# Shaping a nanobody against acyl-CoA-binding protein

The target is acyl-CoA-binding protein, and the binder is a 122-residue nanobody. All structures and outcomes here are model predictions, untested by experiment.

Target sequence: MTTFEEAAQKVKEFTKKPSNDELLSLYGLYKQGTDGDCNISEPWAVQVEAKAKYNAWNALKGTSKEDAKAKYVALYEQLATKYA

Starting nanobody: QVQLQESGGGLVQPGGSLRLSCAASGFRLWRYDMSWVRQAPGEGREWVSRITSILDSTYYADSVKGRFTIARDNVKNTLYLLMDSLKSDDTAVYYCAREKSDYDPTGEYDYWGQGTQVTVSS

The predicted pose of the binder on its target:
């Protein structure tokens, strides 16, 4: 069974770049799993990538760290069939 | 093991064009925000352009906007700087640099290439 830490490392090793939405989902779940609920100020709209990252993380408010880590691992397993 | 190797510099007349390449090894370019930074003789390093890891958003210093284009080829694991309408003020050593963190960028770079010389003179 892949741990959260192992999955995070293996995502870095993908040979093909996942889609923007897939990467944002991985980012949001990673931040929720490691830091919990989003605790930063909403970025300015002109900061397009920072805003997208914030939205992906903030949408997960209320998800426990444990659940976010489990969802991260599940998403990694789905993506590994396509991008590993 | 992480390496960045720039190429494509040279001597060019004002108004000319060059394409710089930065071949990366030891990591996947798309994991990191990447920048081009230049250093003119007797000056400090000046940030030129950046491409972000997830959305490929591009940013340019005011001095190069509309003339330079940053691009990334994920298959070749190579970063490019396409330079048009070159001016004498663009004369510098050009470096590619990797952002230190692949999730929450800090504006700090942990790996630099050796640089490639661009000289714009008539």
């Amino acid at each position: 069974m892949t741990t959260f830490e192992e999955a995070a490392q293996k995502v870095k090793e993908f040979t093909k770049k996942p889609s923007n939405d897939e990467l944002l989902s991985l980012y949001g779940l990673y931040k929720q799993g490691t830091d919990g609920d989003c605790n930063i100020s909403e970025p300015w709209a002109v900061q397009v990538e920072a805003k997208a990252k914030y939205n992906a993380w903030n949408a997960l408010k209320g998800t426990s760290k444990e659940d976010a880590k489990a969802k991260y691992v599940a998403l990694y397993e789905q993506l590994a069939t396509k991008y590993a | 093991q992480v390496q960045l190797q720039e190429s494509g510099g040279g001597l060019v007349q004002p108004g000319g064009s060059l394409r710089l390449s930065c071949a990366a090894s030891g990591f996947r370019l798309w994991r990191y925000d990447m920048s081009w930074v230049r250093q003119a003789p007797g000056e400090g390093r000046e940030w030129v352009s950046r491409i972000t890891s997830i959305l490929d958003s591009t940013y340019y210093a005011d001095s190069v906007k509309g003339r330079f284009t940053i691009a990334r080829d994920n298959v070749k694991n190579t970063l490019y700087l396409l330079m048009d309408s070159l001016k004498s003020d663009d004369t510098a050593v050009y470096y590619c640099a990797r952002e230190k963190s692949d999730y929450d960028p800090t504006g700090e770079y942990d790996y630099w290439g050796q640089g490639t010389q661009v000289t714009v003179s008539s």

Numbering runs sequentially along each chain, without an antibody scheme.

All three binding loops reach the target. In CDR1, W30 rests against target F14, K17, P18 and L23, and R31 against target K12. In CDR2, I54 meets target L23, L24, E49 and K53, T52 hydrogen-bonds to target E49, and D56 forms a salt bridge with target K17. In CDR3, Y103 lies against target Y27 and Y30, while D104 pairs with target K31.

Each mutant is built from and compared with the working design, the best so far.

## 1. I54V/D56F

I54V/D56F, in CDR2, is predicted to be severely damaging. No reliable pose emerges, so the new contacts are unknown. Valine shortens the side chain facing target L23 and L24, and phenylalanine removes the charge paired with target K17. Either loss could be responsible.

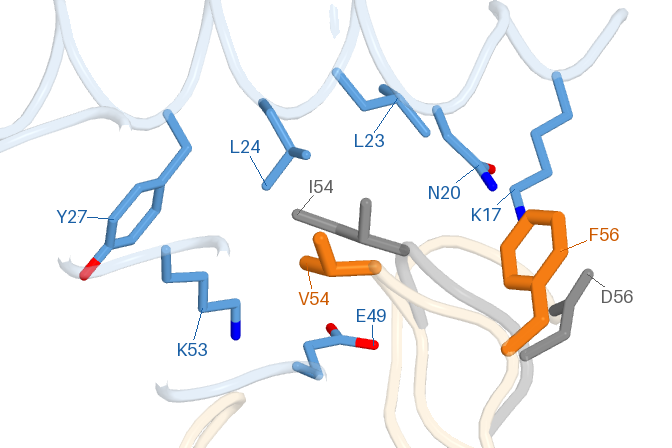
I54V/D56F laid onto the earlier pose near target K17, L23 and L24, with old side chains gray, new ones orange and target residues blue. Throughout, dashed lines are the polar contacts of just the one model drawn; the text counts only contacts that most of the models share.

## 2. R28N/L55I

R28N/L55I is predicted to be neutral and is not kept. In CDR1, R28 only grazes the target, whereas N28 hydrogen-bonds to the backbone of target K12 and F14. In CDR2, I55 retains leucine's contacts with target V48 and E49 but loses target N20. These changes may offset each other, or both may matter little.

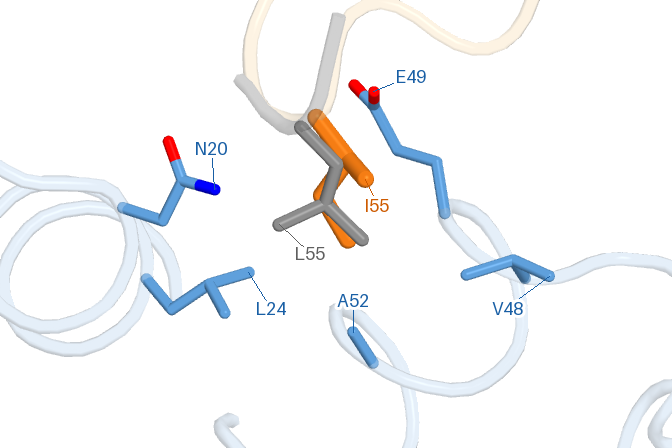
L55I beside target N20, V48 and E49.

## 3. W30Y/I54L

W30Y/I54L is predicted to be tolerated, without gain, so the working design stands. Y30 hydrogen-bonds to the backbone of target F14, but its smaller ring leaves target P18 and L23. L54 keeps target L23 and K53 and reaches target Y27, giving up isoleucine's other contacts. Preserving aromatic and aliphatic character may be what makes this pair acceptable.

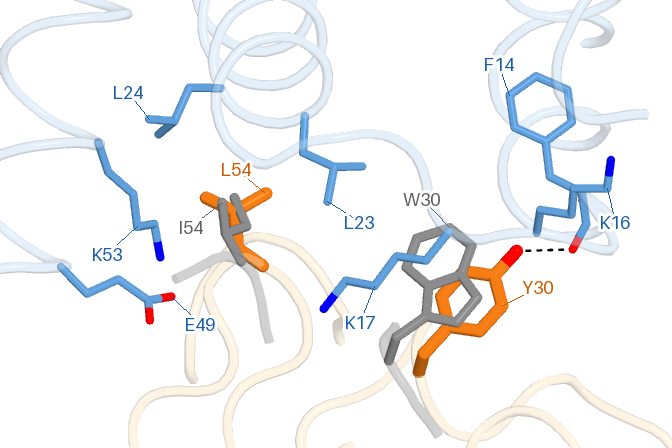
W30Y/I54L with target F14, K17, L23 and K53.

## 4. I54W/Y103K

I54W/Y103K is a far poorer predicted binder, with no dependable placement on the target. Tryptophan may crowd the space beside target L23 and L24, while lysine takes away the ring that met target Y27 and Y30. Their effects cannot be separated here.

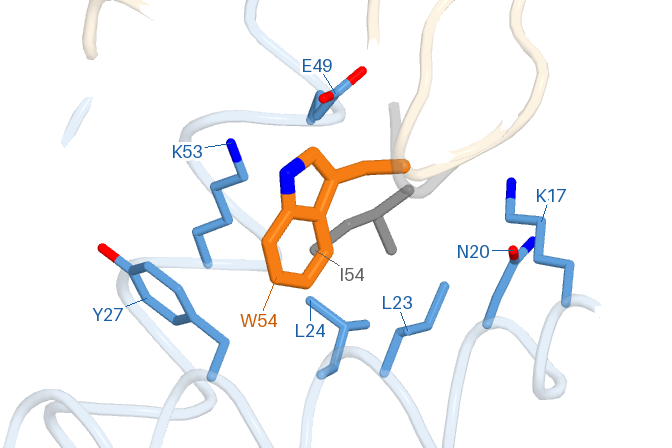
I54W among target L23, L24, Y27 and K53.

## 5. W30Y/L55G

W30Y/L55G is predicted to destabilize the complex greatly, leaving no trustworthy pose. Glycine removes the side chain that touched target N20, V48 and E49 and may loosen CDR2. Although Y30 is tolerated alongside L54, it could still contribute to this loss.

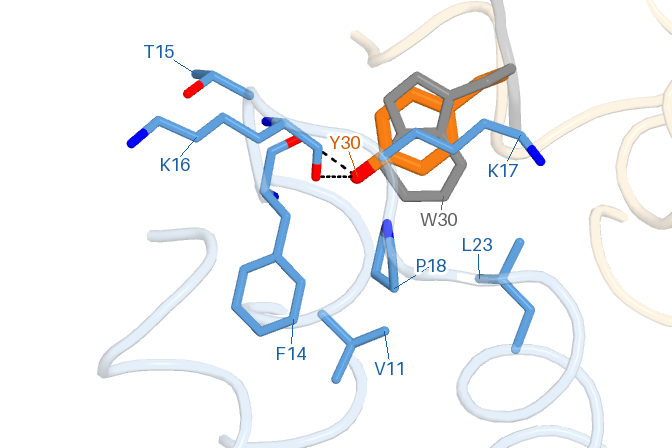
W30Y near target F14, K17, P18 and L23.

## 6. S57T/S101D

S57T/S101D is predicted to be beneficial and becomes the working design. In CDR2, T57 merely brushes target V48, much as serine did, and in CDR3 neither S101 nor D101 holds a steady contact. Binder W30 gains a hydrogen bond to the backbone of target F14. Added negative charge may suit this lysine-rich surface, but contacts at the swapped positions do not explain the gain.

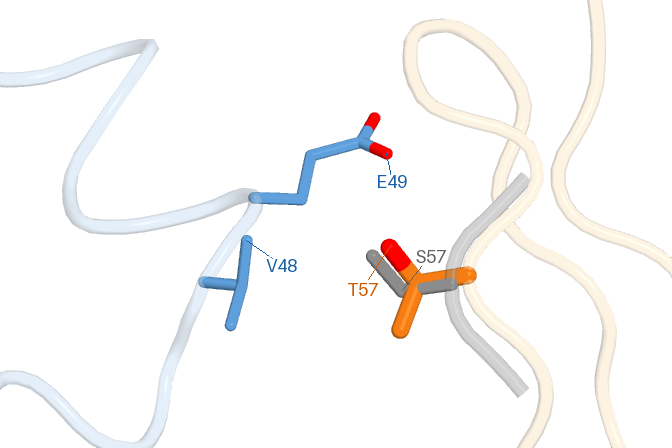
S57T beside target V48 and E49.

## 7. D56K/D104Y

D56K/D104Y is predicted to be deleterious. The salt bridges to target K17 and K31 both disappear. K56 only skims target E49, and Y104 settles against target I40 and P43. Binder Y59 gains hydrogen bonds to the target backbone, but the new contacts apparently cannot replace the charge pairing.

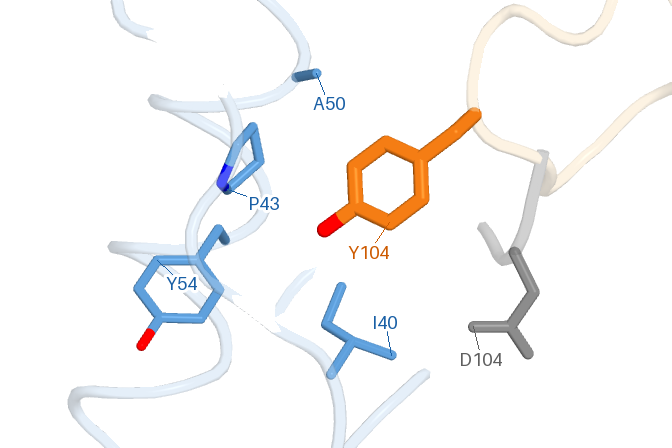
D104Y near target I40 and P43, with the old binder laid onto the new pose.

## 8. D56Y

D56Y alone gives a poorer predicted binder. Tyrosine lies against target K17 but cannot form aspartate's salt bridge, and binder S53 loses its backbone hydrogen bond to the same lysine. This single swap suggests that position 56 needs negative charge more than contact area.

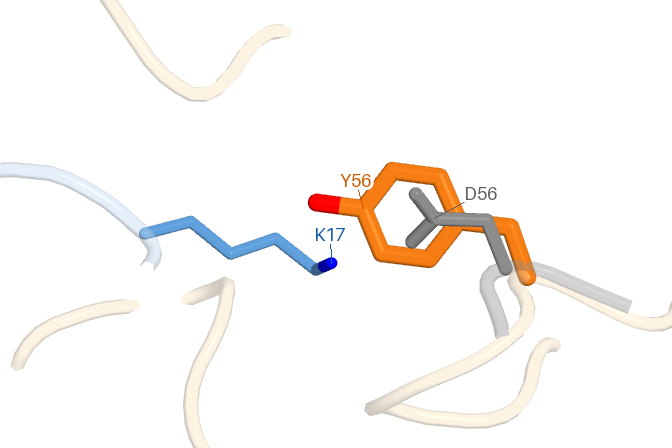
D56Y next to target K17.

## 9. S53Y/Y59I

S53Y/Y59I, in CDR2, is predicted to bind more tightly, and both swaps are carried forward. Y53 keeps the backbone hydrogen bond to target K17 and adds packing against target L23. Position 59 goes from a glancing touch on target V48 to no steady contact. Elsewhere, binder D102 gains a salt bridge to target K53, while binder D104 loses its own to target K31. Covering the hydrophobic leucine plausibly helps, though neither swap is tested alone.

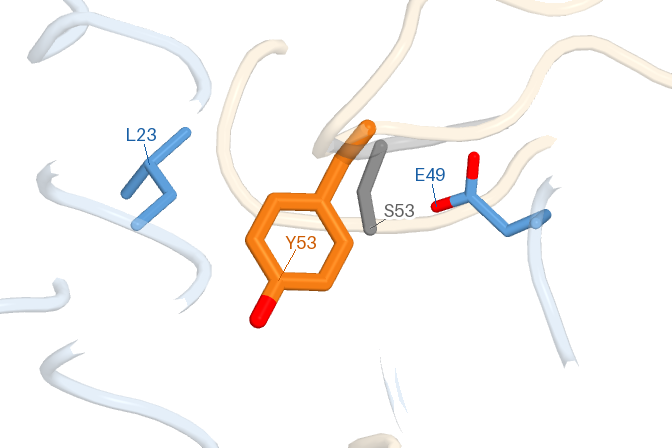
S53Y with target L23 and E49.

## 10. Y103W

The CDR3 swap Y103W is predicted to be damaging. In the working design, Y103 touches target K12, Y27 and Y30 and hydrogen-bonds to target Y72. Tryptophan retains only target Y27 and Y30. The site seems to prefer tyrosine's shape and hydroxyl to a larger ring.

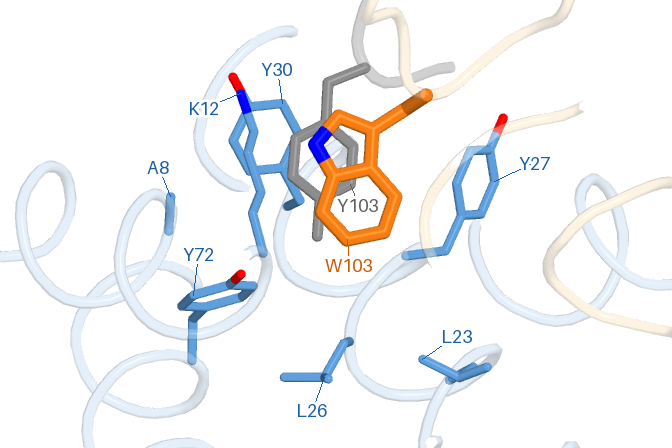
Y103W among target K12, Y27, Y30 and Y72.

## 11. W30Y

With W30Y alone, the nanobody is predicted to bind more weakly. Tyrosine adds a hydrogen bond to the backbone of target V11 but loses contact with target L23. Tryptophan's broader hydrophobic face is probably worth more than that bond. The neutral outcome of mutant 3 suggests that the cost depends on neighbouring residues.

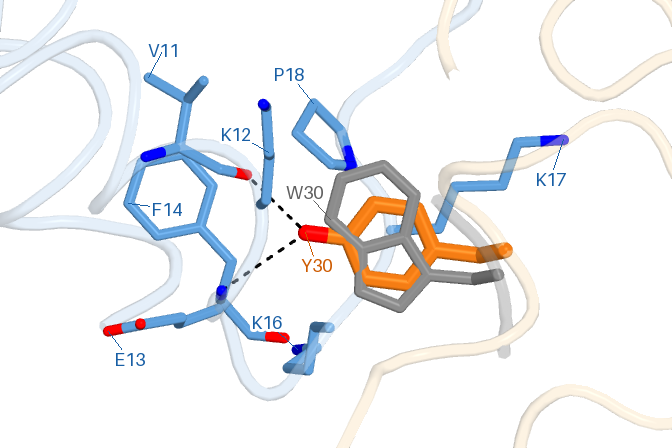
W30Y beside target V11, F14, K17 and P18.

## 12. Y32E/D101F

Y32E/D101F is predicted to destabilize the complex. D101, initially without a steady partner, forms a salt bridge with target K12 in the current working design, and Y32 in CDR1 grazes that lysine. Neither replacement holds a contact. The lost bridge is a likely cause, although Y32E may share the blame.

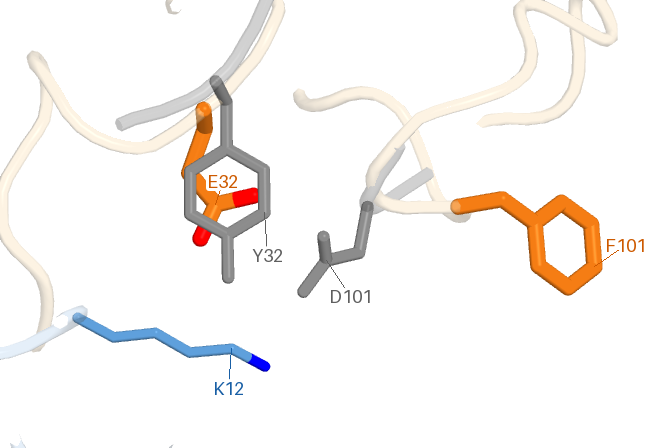
Y32E/D101F near target K12.

## 13. I54A

Trimming CDR2 with I54A is predicted to be deleterious. Isoleucine sits against target L23, L24 and K53, whereas alanine scarcely reaches the surface. Binder L55 picks up target L24, but that apparently does not make up for the missing hydrophobic bulk.

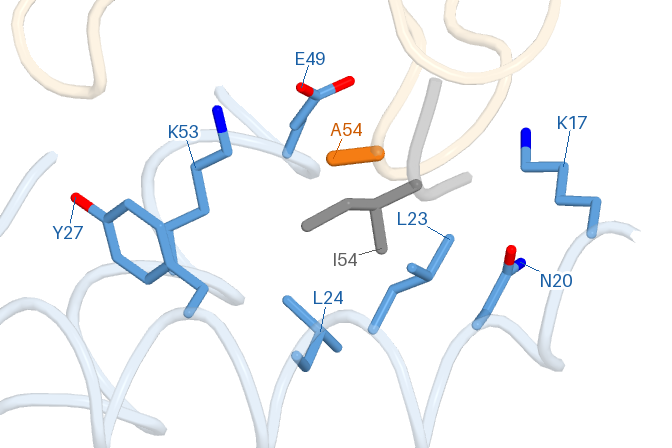
I54A facing target L23, L24 and K53.

## 14. I54W/L55V

I54W/L55V is predicted to bind far more weakly. W54 spreads across target N20, L23, L24, E49 and A52 but leaves target K53. V55 loses target V48 and its backbone hydrogen bond to target E49, and binder W30 stops packing against target F14. The large ring may disturb how the loops sit despite its added contacts, though valine could also contribute.

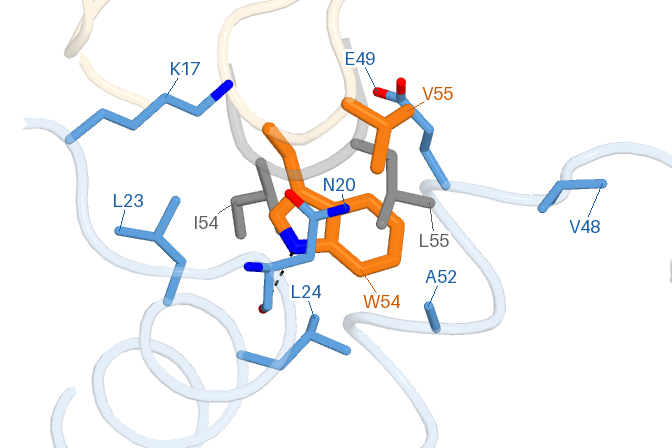
I54W/L55V with target N20, L23, L24 and E49.

## 15. R31V

R31V, in CDR1, is predicted to be strongly deleterious. Both residues touch target K12, so the local contact does not explain the size of the loss. Elsewhere, binder R28 leaves target E13, and binder W30 and I54 lose hydrogen bonds to target F14 and K17, respectively. Valine, branched close to the backbone, may alter the loop's shape.

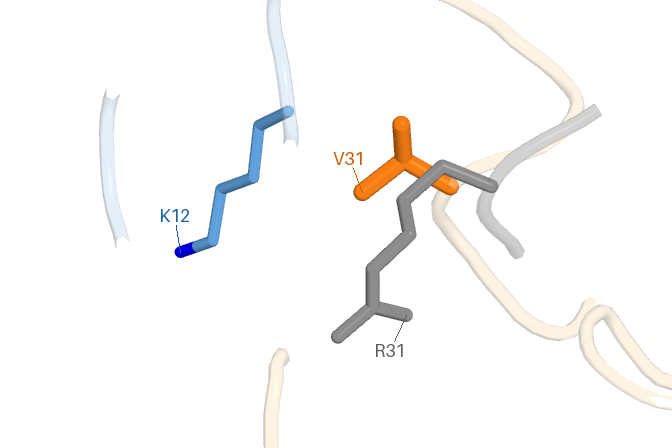
R31V beside target K12.

## 16. I54H

I54H is a poorer predicted binder. Histidine keeps target L23 and K53 and reaches target Y27, but loses target L24 and the backbone hydrogen bond to target K17. Leucine has the same partners in the tolerated mutant 3, so the trouble may lie in placing a flat, polar ring on a hydrophobic patch.

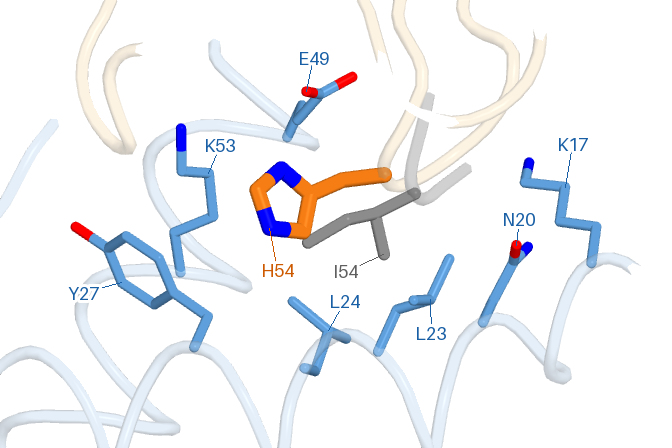
I54H among target L23, L24, Y27 and K53.

## 17. P105Y

P105Y, in CDR3, is predicted to be advantageous and joins the working design. Proline lightly touches target K31, and tyrosine has no steady contact, so the benefit is probably indirect. Binder D104 regains its salt bridge to target K31, binder I54 reaches target Y27 while losing its backbone bond to target K17, and binder R28 meets target T15. Removing proline's constraint may let the loop settle differently.

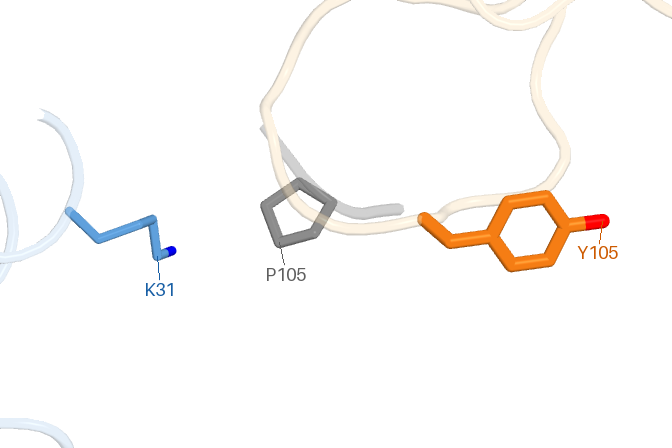
P105Y near target K31.

## 18. L55G/Y105P

L55G/Y105P is predicted to be damaging. G55 makes a backbone hydrogen bond to target N20 but gives up leucine's packing on target N20 and E49, and binder T52 and T57 lose their hydrogen bonds to that glutamate. The restored P105 has no steady contact. Because it reverses a beneficial swap, the loss cannot be assigned to glycine alone.

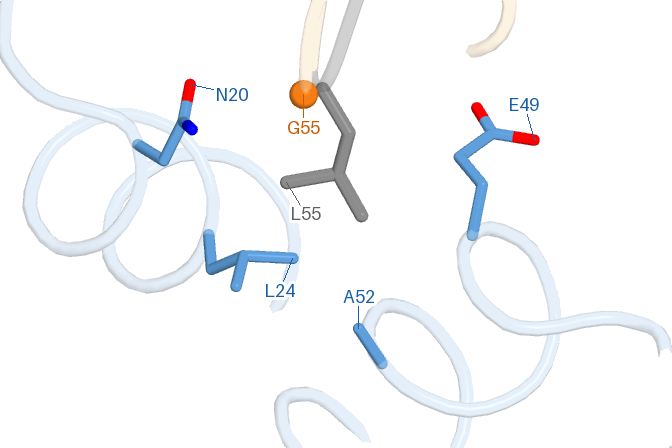
L55G beside target N20, L24 and E49.

## What this target wants

The best design is mutant 17, carrying S53Y/S57T/Y59I/S101D/P105Y. It is a far better predicted binder than the start, with a confidently modelled interface.

Final nanobody: QVQLQESGGGLVQPGGSLRLSCAASGFRLWRYDMSWVRQAPGEGREWVSRITYILDTTIYADSVKGRFTIARDNVKNTLYLLMDSLKSDDTAVYYCAREKDDYDYTGEYDYWGQGTQVTVSS

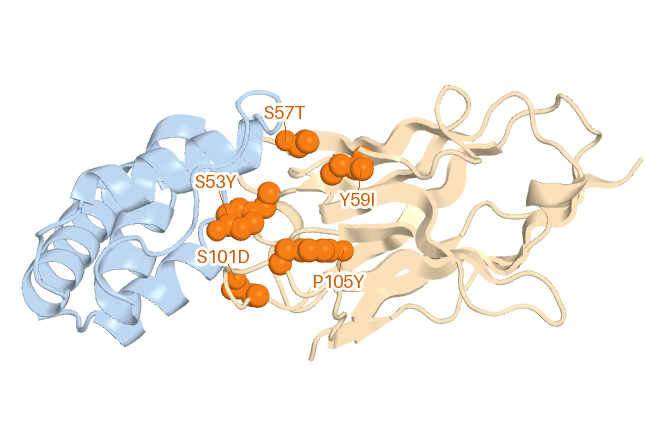
The final complex, with the target pale blue, the binder pale orange and side chains that differ from the start as orange spheres.

The predictions favor a hydrophobic centre around target L23, covered by binder W30, Y53 and a medium-sized aliphatic residue at 54. Isoleucine suits that position, and leucine is tolerated alongside W30Y. Binder position 55 appears to suit leucine or isoleucine, and position 103 prefers tyrosine against target Y27 and Y30.

Around this centre, they favor acids facing lysines: binder D56, D101 and D104 pair with target K17, K12 and K31, respectively. Binder T52 and T57 offer hydroxyls to target E49. Arginine at binder position 31 and tyrosine at 105 are also favored, possibly through loop shape.

The predictions argue against alanine or histidine at binder position 54, valine at 31, tryptophan at 103, W30Y on its own, and removing the salt-bridging aspartates. Tryptophan at 54 and glycine at 55 also look unfavorable, though each appears only in paired swaps.